The target is a secreted protein from Verticillium.

Target sequence: MHVPTQLAVSLLAGLATADFYLWSGSCSTSSGLKFPLSVASNSGPCSGTVWKGDWGSNIMNTTDPCNKNAEYWYKRTGSGTYDLFRDLAGTRKVGNCKDGGRVVQTCGLTPIVCSMGRIGHCKTPTCNMKN

Starting minibinder, 80 residues: MKLTKVTIEVVPQLGLRFYMFELETEENTILVVFYPFKNSKRVYTQLVVIPKDKSKPVMEEPFYVTKEERKELAKALLSL

A model of the two together, with the target as the first chain:
């Protein structure tokens, strides 16, 4: 009888922290104009919520990919790292983001095409993906 | 300042429908882009200034507007 051992392993796997990724990239419109686009997502850069990158600012904002009626404010703490807040003033810290790796992915999202880089790996209890 | 193009594009994978207003001045191409995400009370908005002088940087400023402010801004842009 090894049921208790298998159950213990399953319980440990179910305690993984909630997370999502930040993707930042460049898109072309159907007319050929380029603009930046960012996505906060736990399912890759070709679906998720829009996030606008930090162009000379230490502060960014997205819709929460786990709760579309809420948002995150990201304050840069270093190269590729951020603190995660519920408010612009930064009084309610809810998590942090670390380097997202060196992953690049192209999204053919007719009518736009985007080249997306994974810049952040964000962990927060408020984006709970348990189950 | 002259409105030269209006584009409405749908990206269902991102839950995104965006509206792009392209304006021309003597010195710049200006984009005003509204991202009225289905699940958002505010409309993410992007102002992009692309200088015709290629030695100058492209400038961009994001901000949020209410749905009513987007309507008033779009109305103003359509009158240009």
């Amino acid at each position: 009888m090894h049921v208790p051992t298998q159950l213990a392993v399953s319980l440990l796997a179910g305690l993984a922290t909630a997370d999502f990724y930040l993707w930042s990239g460049s898109c072309s419109t159907s007319s050929g104009l380029k603009f930046p686009l960012s996505v906060a997502s736990n399912s890759g850069p070709c679906s998720g919520t829009v996030w606008k990158g930090d162009w000379g600012s230490n502060i960014m904002n997205t819709t929460d990919p786990c709760n579309k009626n809420a948002e995150y404010w990201y304050k840069r703490t270093g190269s590729g790292t951020y603190d995660l807040f519920r408010d612009l003033a930064g009084t309610r810290k809810v998590g942090n983001c670390k380097d997202g790796g060196r992953v690049v992915q192209t999204c053919g999202l007719t009518p736009i095409v985007c080249s997306m880089g994974r810049i952040g790996h964000c962990k927060t209890p408020t984006c709970n993906m348990k189950n | 300042m002259k409105l030269t193009k209006v584009t409405i594009e749908v990206v269902p994978q991102l839950g995104l429908r965006f509206y792009m207003f392209e304006l021309e001045t003597e010195e710049n191409t200006i984009l005003v882009v509204f991202y009225p995400f289905k699940n958002s009370k505010r409309v993410y908005t992007q102002l992009v200034v692309i200088p015709k002088d290629k030695s100058k940087p492209v400038m961009e400023e994001p901000f949020y507007v209410t749905k009513e402010e987007r309507k008033e801004l779009a109305k103003a842009l359509l009158s240009l």

All structures and binding changes described here are computed predictions, not laboratory measurements.

## Candidate 1: position 16

The starting design is the first reference, or design to beat, and it has no reliable placement on the target, so its Leu16, in strand 2, has no assignable contacts. Is p.Leu16Gln a good idea or a bad idea for binding?

A bad idea: predicted binding drops. The candidate cannot be placed reliably either, so contacts do not explain the loss.

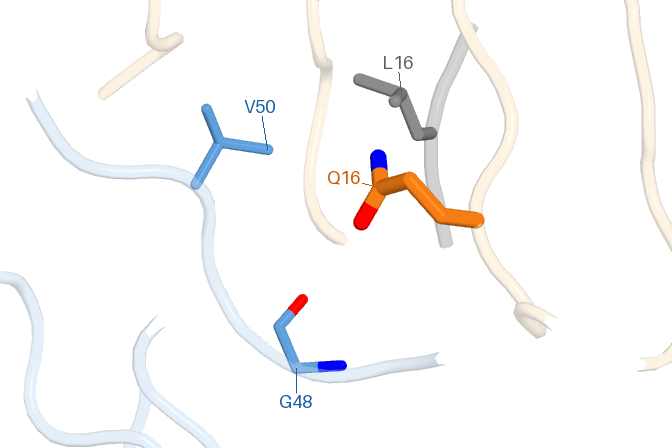
Binder substitution p.Leu16Gln, with the old side chain in gray, the new one in orange, and target Gly48 and Val50 in blue. Each close-up shows one of several predicted models, with close polar atoms joined by dashes; the text counts only contacts that most of the models share.

## Candidate 2: positions 20, 35, 42 and 60

What is the verdict on p.Met20Pro, p.Tyr35Thr, p.Arg42Gln and p.Glu60Gln, which replace binder residues with no established target partners?

Detrimental, by prediction, and the binding mode remains uncertain. Position 35 is in a loop and the others are in strands. Proline lacks a backbone NH and may disturb strand 2, though its effect is not isolated.

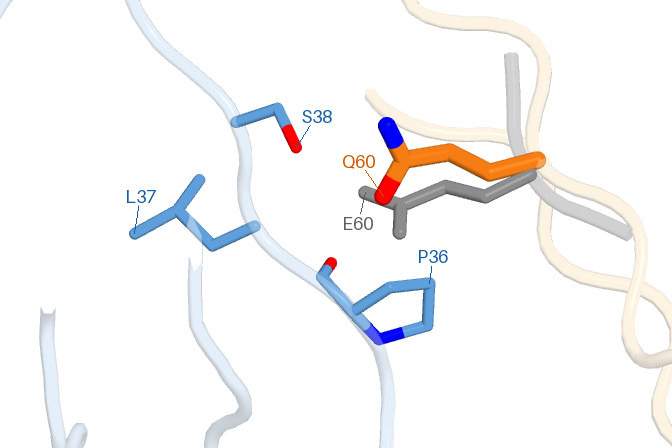
Binder p.Glu60Gln with target Pro36, Leu37 and Ser38, the old binder overlaid on the new pose.

## Candidate 3: position 46

Binder Gln46, in strand 4, likewise has no dependable contacts. What consequence does p.Leu46's introduction, p.Gln46Leu, have for binding?

Predicted binding becomes weaker. A polar amide gives way to a hydrocarbon side chain, but without a trustworthy complex the reason for the loss stays open.

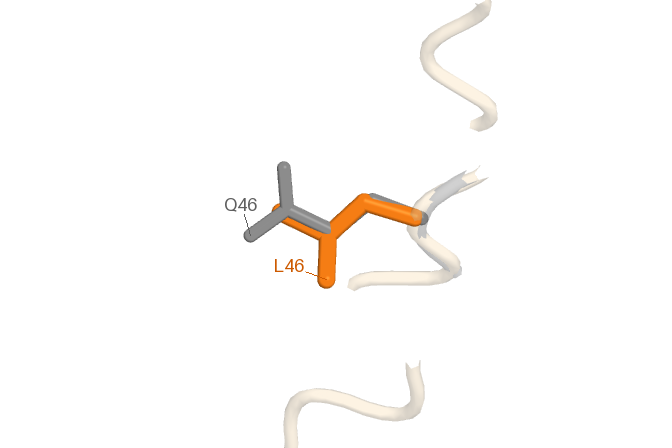
Binder p.Gln46Leu, the old binder overlaid on the new pose, with no target residue near enough to draw.

## Candidate 4: positions 5, 20, 31 and 46

Which direction does binding move with p.Lys5Gln, p.Met20Trp, p.Leu31Met and p.Gln46Tyr, at sites in binder strands 1 to 4 whose contacts are undefined?

Downward, in the prediction. Even with new aromatic side chains the binder finds no convincing position, and no single substitution can be blamed.

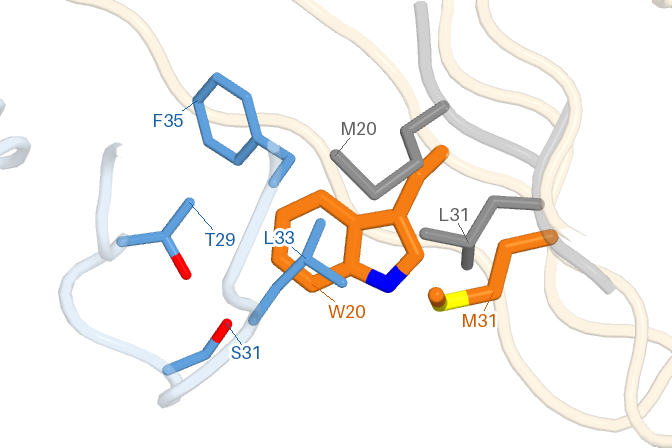
Binder p.Met20Trp and p.Leu31Met with target Thr29, Ser31, Leu33 and Phe35.

## Candidate 5: position 20

Binder Met20 sits in strand 2, with no identifiable partner. Does the p.Met20Glu variant hold on to the target more tightly?

Seemingly yes: its predicted grip is far tighter. The binder now has a defined placement, with Glu20 hydrogen bonding to target Ser31. A carboxylate accepts hydrogen bonds much better than methionine's sulfur, which plausibly helps anchor the strand against this polar target loop. This candidate becomes the reference.

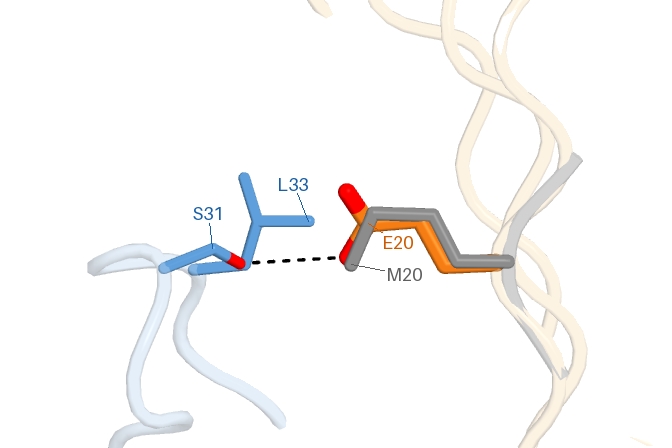
Binder p.Met20Glu with target Ser31 and Leu33, the old binder overlaid on the new pose.

## Candidate 6: positions 13, 14, 16 and 18

In a binder loop, Gln13 and Leu14 both touch target Ser47 and Leu109, and Leu14 also meets target Leu37. In binder strand 2, Leu16 rests on target Phe35, and Phe18 on target Thr29, Pro111 and Ile112. Do p.Gln13Asn, p.Leu14Trp, p.Leu16Trp and p.Phe18Trp make the binder stick better?

No, predicted binding is far worse. Binder Asn13 hydrogen bonds to the backbone of target Cys46, while the binder's Trp14 and Trp16 reach more of the surface and its Trp18 keeps the old partners. However, binder Glu20 loses target Ser31 and binder Tyr35 loses target Thr29. The added bulk may unseat the binder.

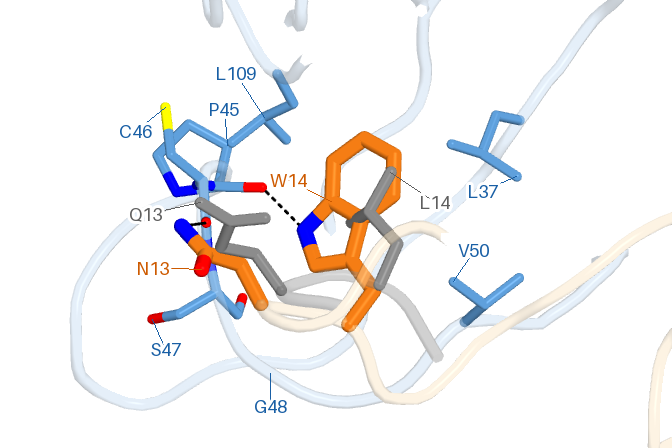
Binder p.Leu14Trp and p.Gln13Asn with target residues including Leu37, Pro45, Cys46, Ser47 and Leu109.

## Candidate 7: position 14

With binder Leu14 nestled against target Leu37, Ser47 and Leu109, is p.Leu14Gln a good idea or a bad one?

A bad one: predicted binding drops sharply, and the complex is no longer well defined. Glutamine is similar in size but polar, so the likely cost is lost hydrophobic packing against the target's leucines.

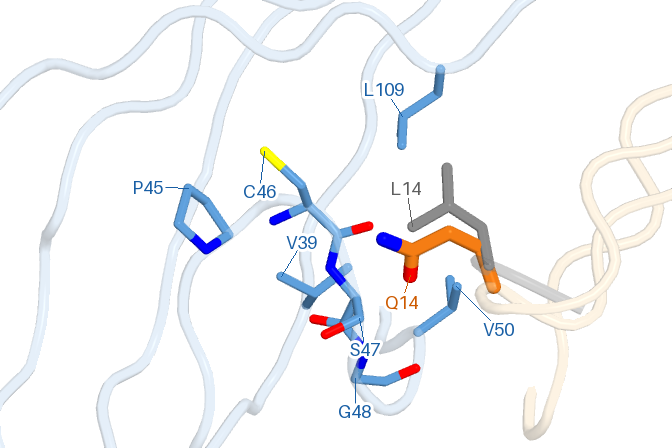
Binder p.Leu14Gln with target residues including Val39, Ser47, Val50 and Leu109.

## Candidate 8: position 9

Binder Glu9, in strand 1, lies against target Pro111. What is the verdict on p.Glu9Asp?

Detrimental to modelled binding. Asp9 keeps the charge and still touches that proline. Elsewhere, binder Tyr64 gains hydrogen bonds to the backbone of target Lys52 and Gly53, while binder Gln13 leaves target Ser47. The shorter side chain may cover the proline less well, but the contacts do not clearly explain the result.

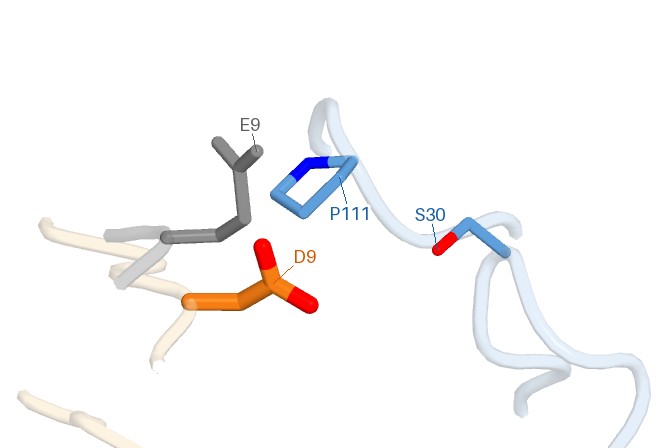
Binder p.Glu9Asp with target Ser30 and Pro111.

## Candidate 9: positions 13, 20, 37 and 46

The binder's Gln13 touches target Ser47 and Leu109, and its loop residue Phe37 covers target Phe35, Leu37 and Val50. Its Glu20 and Gln46 hydrogen bond to target Ser31 and the target Lys34 backbone, respectively. What consequence do p.Gln13Thr, p.Glu20Leu, p.Phe37Ile and p.Gln46Glu have?

Computed binding becomes much weaker, with no reliable placement left. Several causes are plausible: leucine's side chain cannot hydrogen bond, glutamate cannot donate to a backbone carbonyl as glutamine can, and isoleucine lacks a broad aromatic face.

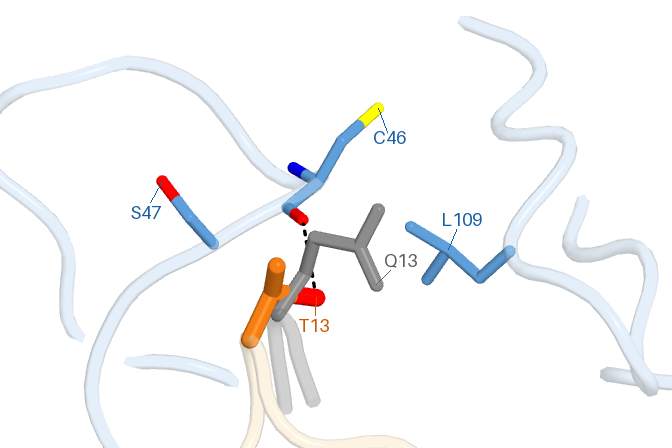
Binder p.Gln13Thr with target Cys46, Ser47 and Leu109.

## Candidate 10: positions 9, 16, 20 and 44

The binder's Glu9, Leu16 and Glu20 meet target Pro111, Phe35 and Ser31, respectively, and its Tyr44, in strand 4, leans on target Phe35 and Pro36. Which way does binding move with p.Glu9Tyr, p.Leu16Thr, p.Glu20Arg and p.Tyr44Phe?

Steeply downward, as modelled, and the placement becomes uncertain. Reversing the charge at position 20 is a reasonable suspect, although thinner packing around target Phe35 could also contribute.

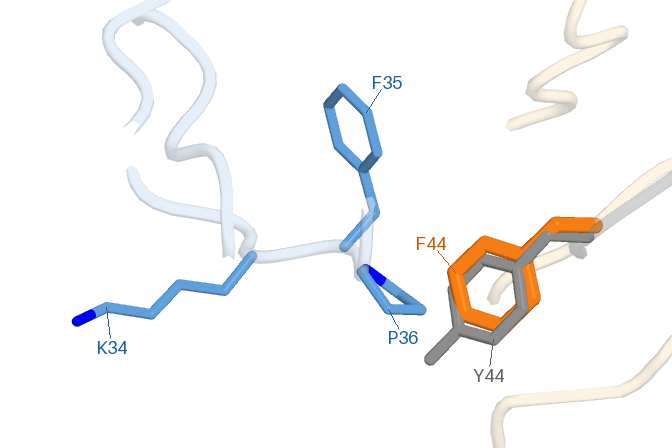
Binder p.Tyr44Phe with target Lys34, Phe35 and Pro36, the variant overlaid on the earlier design's pose.

## Candidate 11: position 10

Binder Val10, in strand 1, only grazes target Thr110 and Pro111. Does the p.Val10Thr variant hold on more tightly?

Seemingly not; its predicted grip stays similar. Thr10 makes the same glancing contacts, though binder Tyr35 slips off target Thr29. Threonine shares valine's branched, strand-friendly shape, which probably suffices at this peripheral site. The substitution is not carried forward.

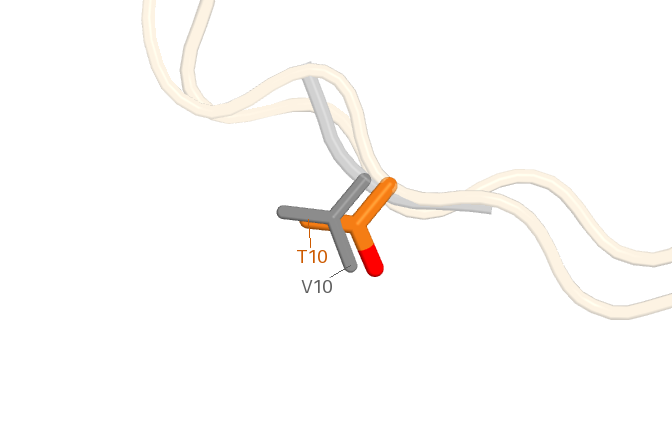
Binder p.Val10Thr, with no target residue near enough to draw.

## Candidate 12: position 14

Would p.Leu14Trp alone, enlarging the binder side chain that meets target Leu37, Ser47 and Leu109, make the binder stick better?

No, it makes predicted binding far worse. Trp14 keeps those partners, adds target Val39, Cys46, Val50, Cys107, Ile112 and Cys114, and hydrogen bonds to the backbone of target Pro45 and Cys46. Meanwhile, binder Gln13 loses target Ser47 and binder Tyr35 loses target Thr29. The extra contacts may reflect crowding: together with the glutamine result, this suggests a site suited to a moderately sized hydrophobic residue.

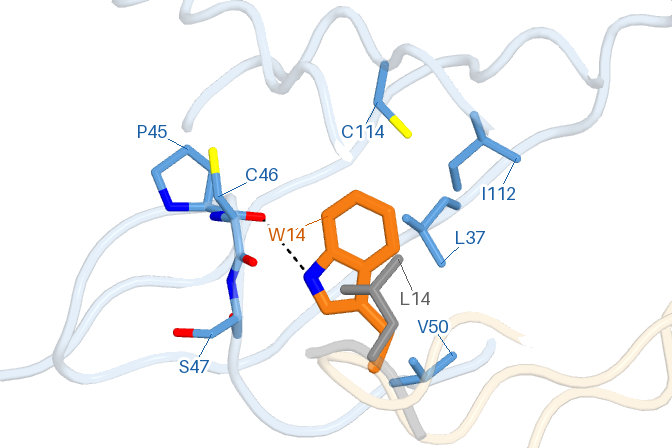
Binder p.Leu14Trp with target residues including Leu37, Pro45, Cys46, Val50 and Ile112.

## Candidate 13: positions 13, 35, 39 and 41

Among the binder's loop residues, Gln13 touches target Ser47 and Leu109, Tyr35 touches target Thr29 and Phe35, Asn39 brushes target Thr49 and Thr63, and Lys41 has no lasting partner. Is combining p.Gln13Glu, p.Tyr35Trp, p.Asn39Leu and p.Lys41His a good idea or a bad one?

A bad one: modelled binding falls a long way. Binder Glu13 keeps its partners and adds a backbone hydrogen bond with target Gly48, binder Trp35 trades target Thr29 for Leu33, and positions 39 and 41 make no stable contact. Binder Glu20 loses target Ser31 and binder Phe18 loses target Ile112, losses that may outweigh the gains.

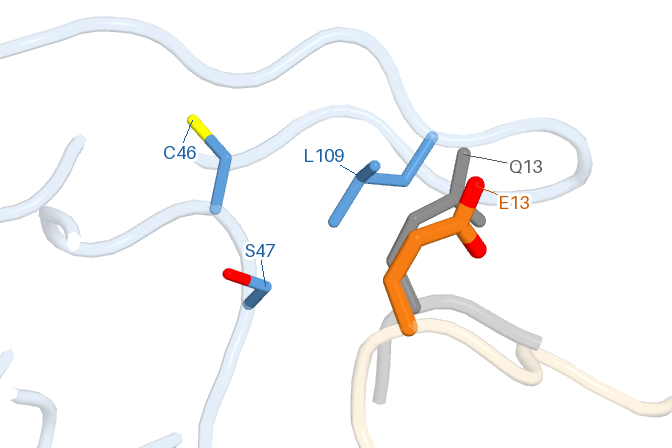
Binder p.Gln13Glu with target Cys46, Ser47 and Leu109.

## Candidate 14: positions 11, 14, 33 and 46

On the binder, Val11 in strand 1 meets target Leu109 and Ile112, Leu14 meets target Leu37, Ser47 and Leu109, Val33 in strand 3 meets target Leu33, and Gln46 hydrogen bonds to the target Lys34 backbone. What is the verdict on p.Val11Thr, p.Leu14Ser, p.Val33Thr and p.Gln46Glu?

Strongly detrimental in the prediction, with no dependable complex. Setting polar groups against the target's hydrophobic side chains probably hurts, though the individual effects cannot be separated.

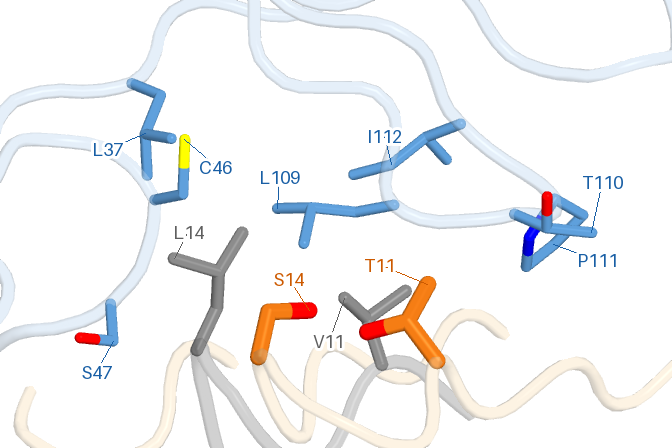
Binder p.Leu14Ser and p.Val11Thr with target residues including Leu37, Leu109 and Ile112, the variant overlaid on the earlier design's pose.

## Candidate 15: positions 39, 42, 65 and 74

Binder Asn39 only skims target Thr49 and Thr63, while the binder's Arg42 (strand 4), Val65 (strand 5) and Ala74 (helix) have no persistent target contact. What consequence do p.Asn39Asp, p.Arg42Asp, p.Val65Ile and p.Ala74Ser have?

Predicted binding becomes stronger. Binder Asp39 settles against target Thr49, and the other three still lack steady partners. The firmer loop contact or the more negative charge might help, but no substitution can be credited alone. All four are kept, alongside Glu20, in the new reference.

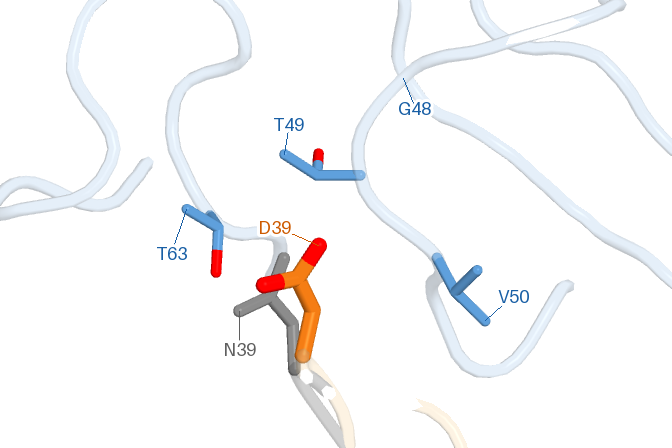
Binder p.Asn39Asp with target Gly48, Thr49, Val50 and Thr63.

## Candidate 16: positions 18, 35, 39 and 44

In this reference, Phe18 covers target Thr29, Pro111 and Ile112, Tyr35 meets target Phe35, Asp39 meets target Thr49, and Tyr44 meets target Phe35 and Pro36. Which direction does binding move with p.Phe18Leu, p.Tyr35Met, p.Asp39Met and p.Tyr44Met?

Far downward, by prediction, and the binder shifts. Its Leu18 moves to target Phe35, Met35 touches target Phe35 and Leu37, Met39 just reaches target Thr63, and Met44 keeps only target Pro36. Binder Leu16 also loses target Phe35. The aromatic rings may fix an orientation that smaller or more flexible side chains cannot.

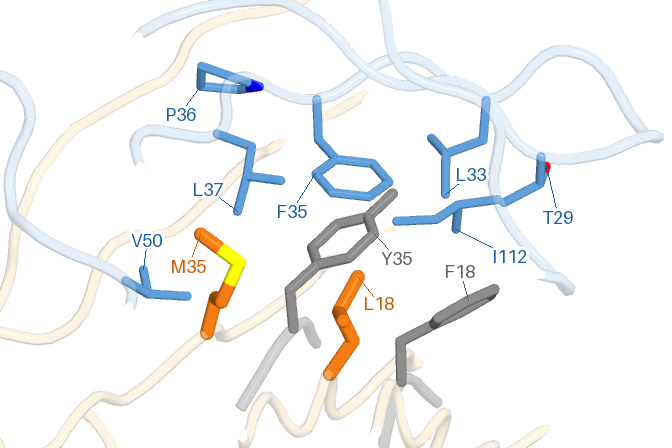
Binder p.Tyr35Met and p.Phe18Leu with target residues including Thr29, Phe35, Leu37 and Ile112.

## Candidate 17: positions 14, 20, 35 and 39

Binder Leu14 now rests on target Leu37 and Leu109, and binder Glu20, Tyr35 and Asp39 engage target Ser31, Phe35 and Thr49, respectively. Does a variant with p.Leu14Ala, p.Glu20Arg, p.Tyr35Ile and p.Asp39Val hold on more tightly?

Seemingly not; its predicted grip loosens greatly, and its position is no longer clear. Alanine may underfill the site at the target's leucines, and arginine removes the carboxylate at position 20, though neither is tested alone.

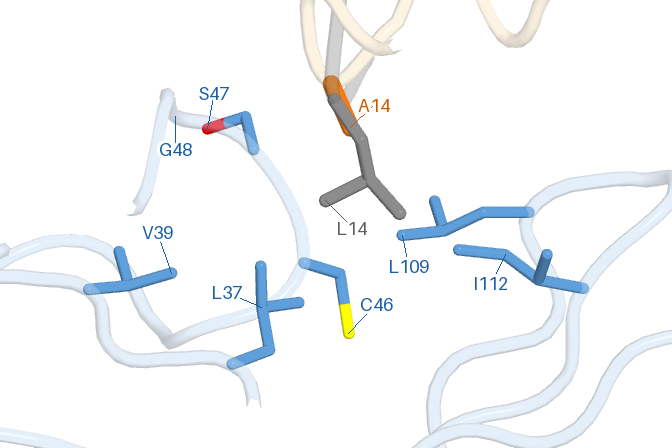
Binder p.Leu14Ala with target residues including Leu37, Val39, Ser47 and Leu109.

## Candidate 18: positions 10, 32, 39 and 44

On the binder, Val10 grazes target Thr110 and Pro111, Val32 in strand 3 has no steady partner, Asp39 touches target Thr49, and Tyr44 lies on target Phe35 and Pro36. Do p.Val10Asp, p.Val32Leu, p.Asp39Asn and p.Tyr44Lys make it stick better?

No, computed binding is much worse. Contacts at positions 10 and 32 are unchanged, but binder Asn39 merely brushes target Thr49 and Thr63, binder Lys44 hardly reaches the tyrosine's partners, and binder Leu16 leaves target Phe35. Eroded packing around that ring is a likely contributor.

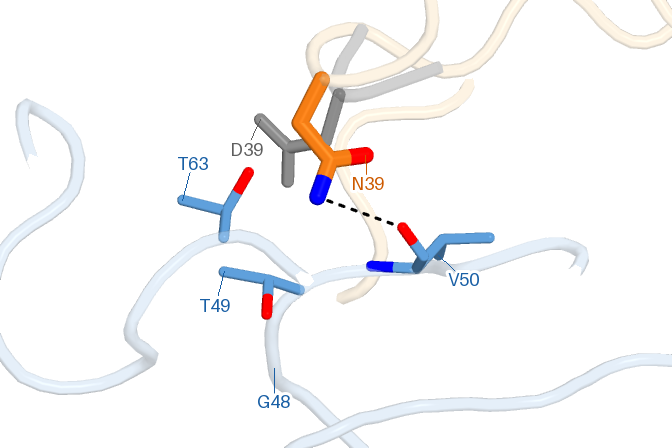
Binder p.Asp39Asn with target Gly48, Thr49, Val50 and Thr63.

## Which design comes out best?

Candidate 15 does, carrying p.Met20Glu, p.Asn39Asp, p.Arg42Asp, p.Val65Ile and p.Ala74Ser. It is predicted to bind far better than the start, with a confidently modelled interface.

Final sequence: MKLTKVTIEVVPQLGLRFYEFELETEENTILVVFYPFKDSKDVYTQLVVIPKDKSKPVMEEPFYITKEERKELSKALLSL

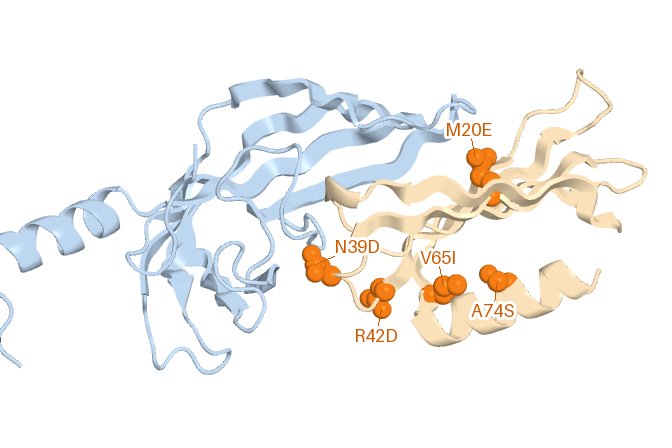
The whole final complex, target pale blue and binder pale orange, with side chains that differ from the start as orange spheres.

## What does this target want from a binder?

The predictions favor a mostly hydrophobic face with well-placed polar anchors. The clearest preference is glutamate at binder position 20, hydrogen bonding to target Ser31. Binder Gln46 supplies another hydrogen bond, to the target Lys34 backbone.

Binder position 14 favors a medium hydrophobic side chain, leucine, against target Leu37 and Leu109. The binder's Leu16, Tyr35, Phe37 and Tyr44 gather around target Phe35, its Val11 and Phe18 together cover target Leu109, Pro111 and Ile112, and its Val33 meets target Leu33. Support for these others comes mainly from modelled contacts and combined substitutions. Among the binder's remaining polar contacts, glutamate is preferred to aspartate at position 9, Gln13 lies on target Ser47 and Leu109, and Asp39 may help at target Thr49.

The predictions argue against glutamine or tryptophan at binder position 14 and, less directly, against losing the carboxylate at 20, stripping the aromatic rings or making the hydrophobic face polar. They favor preserving the existing fit over adding bulk for more contacts.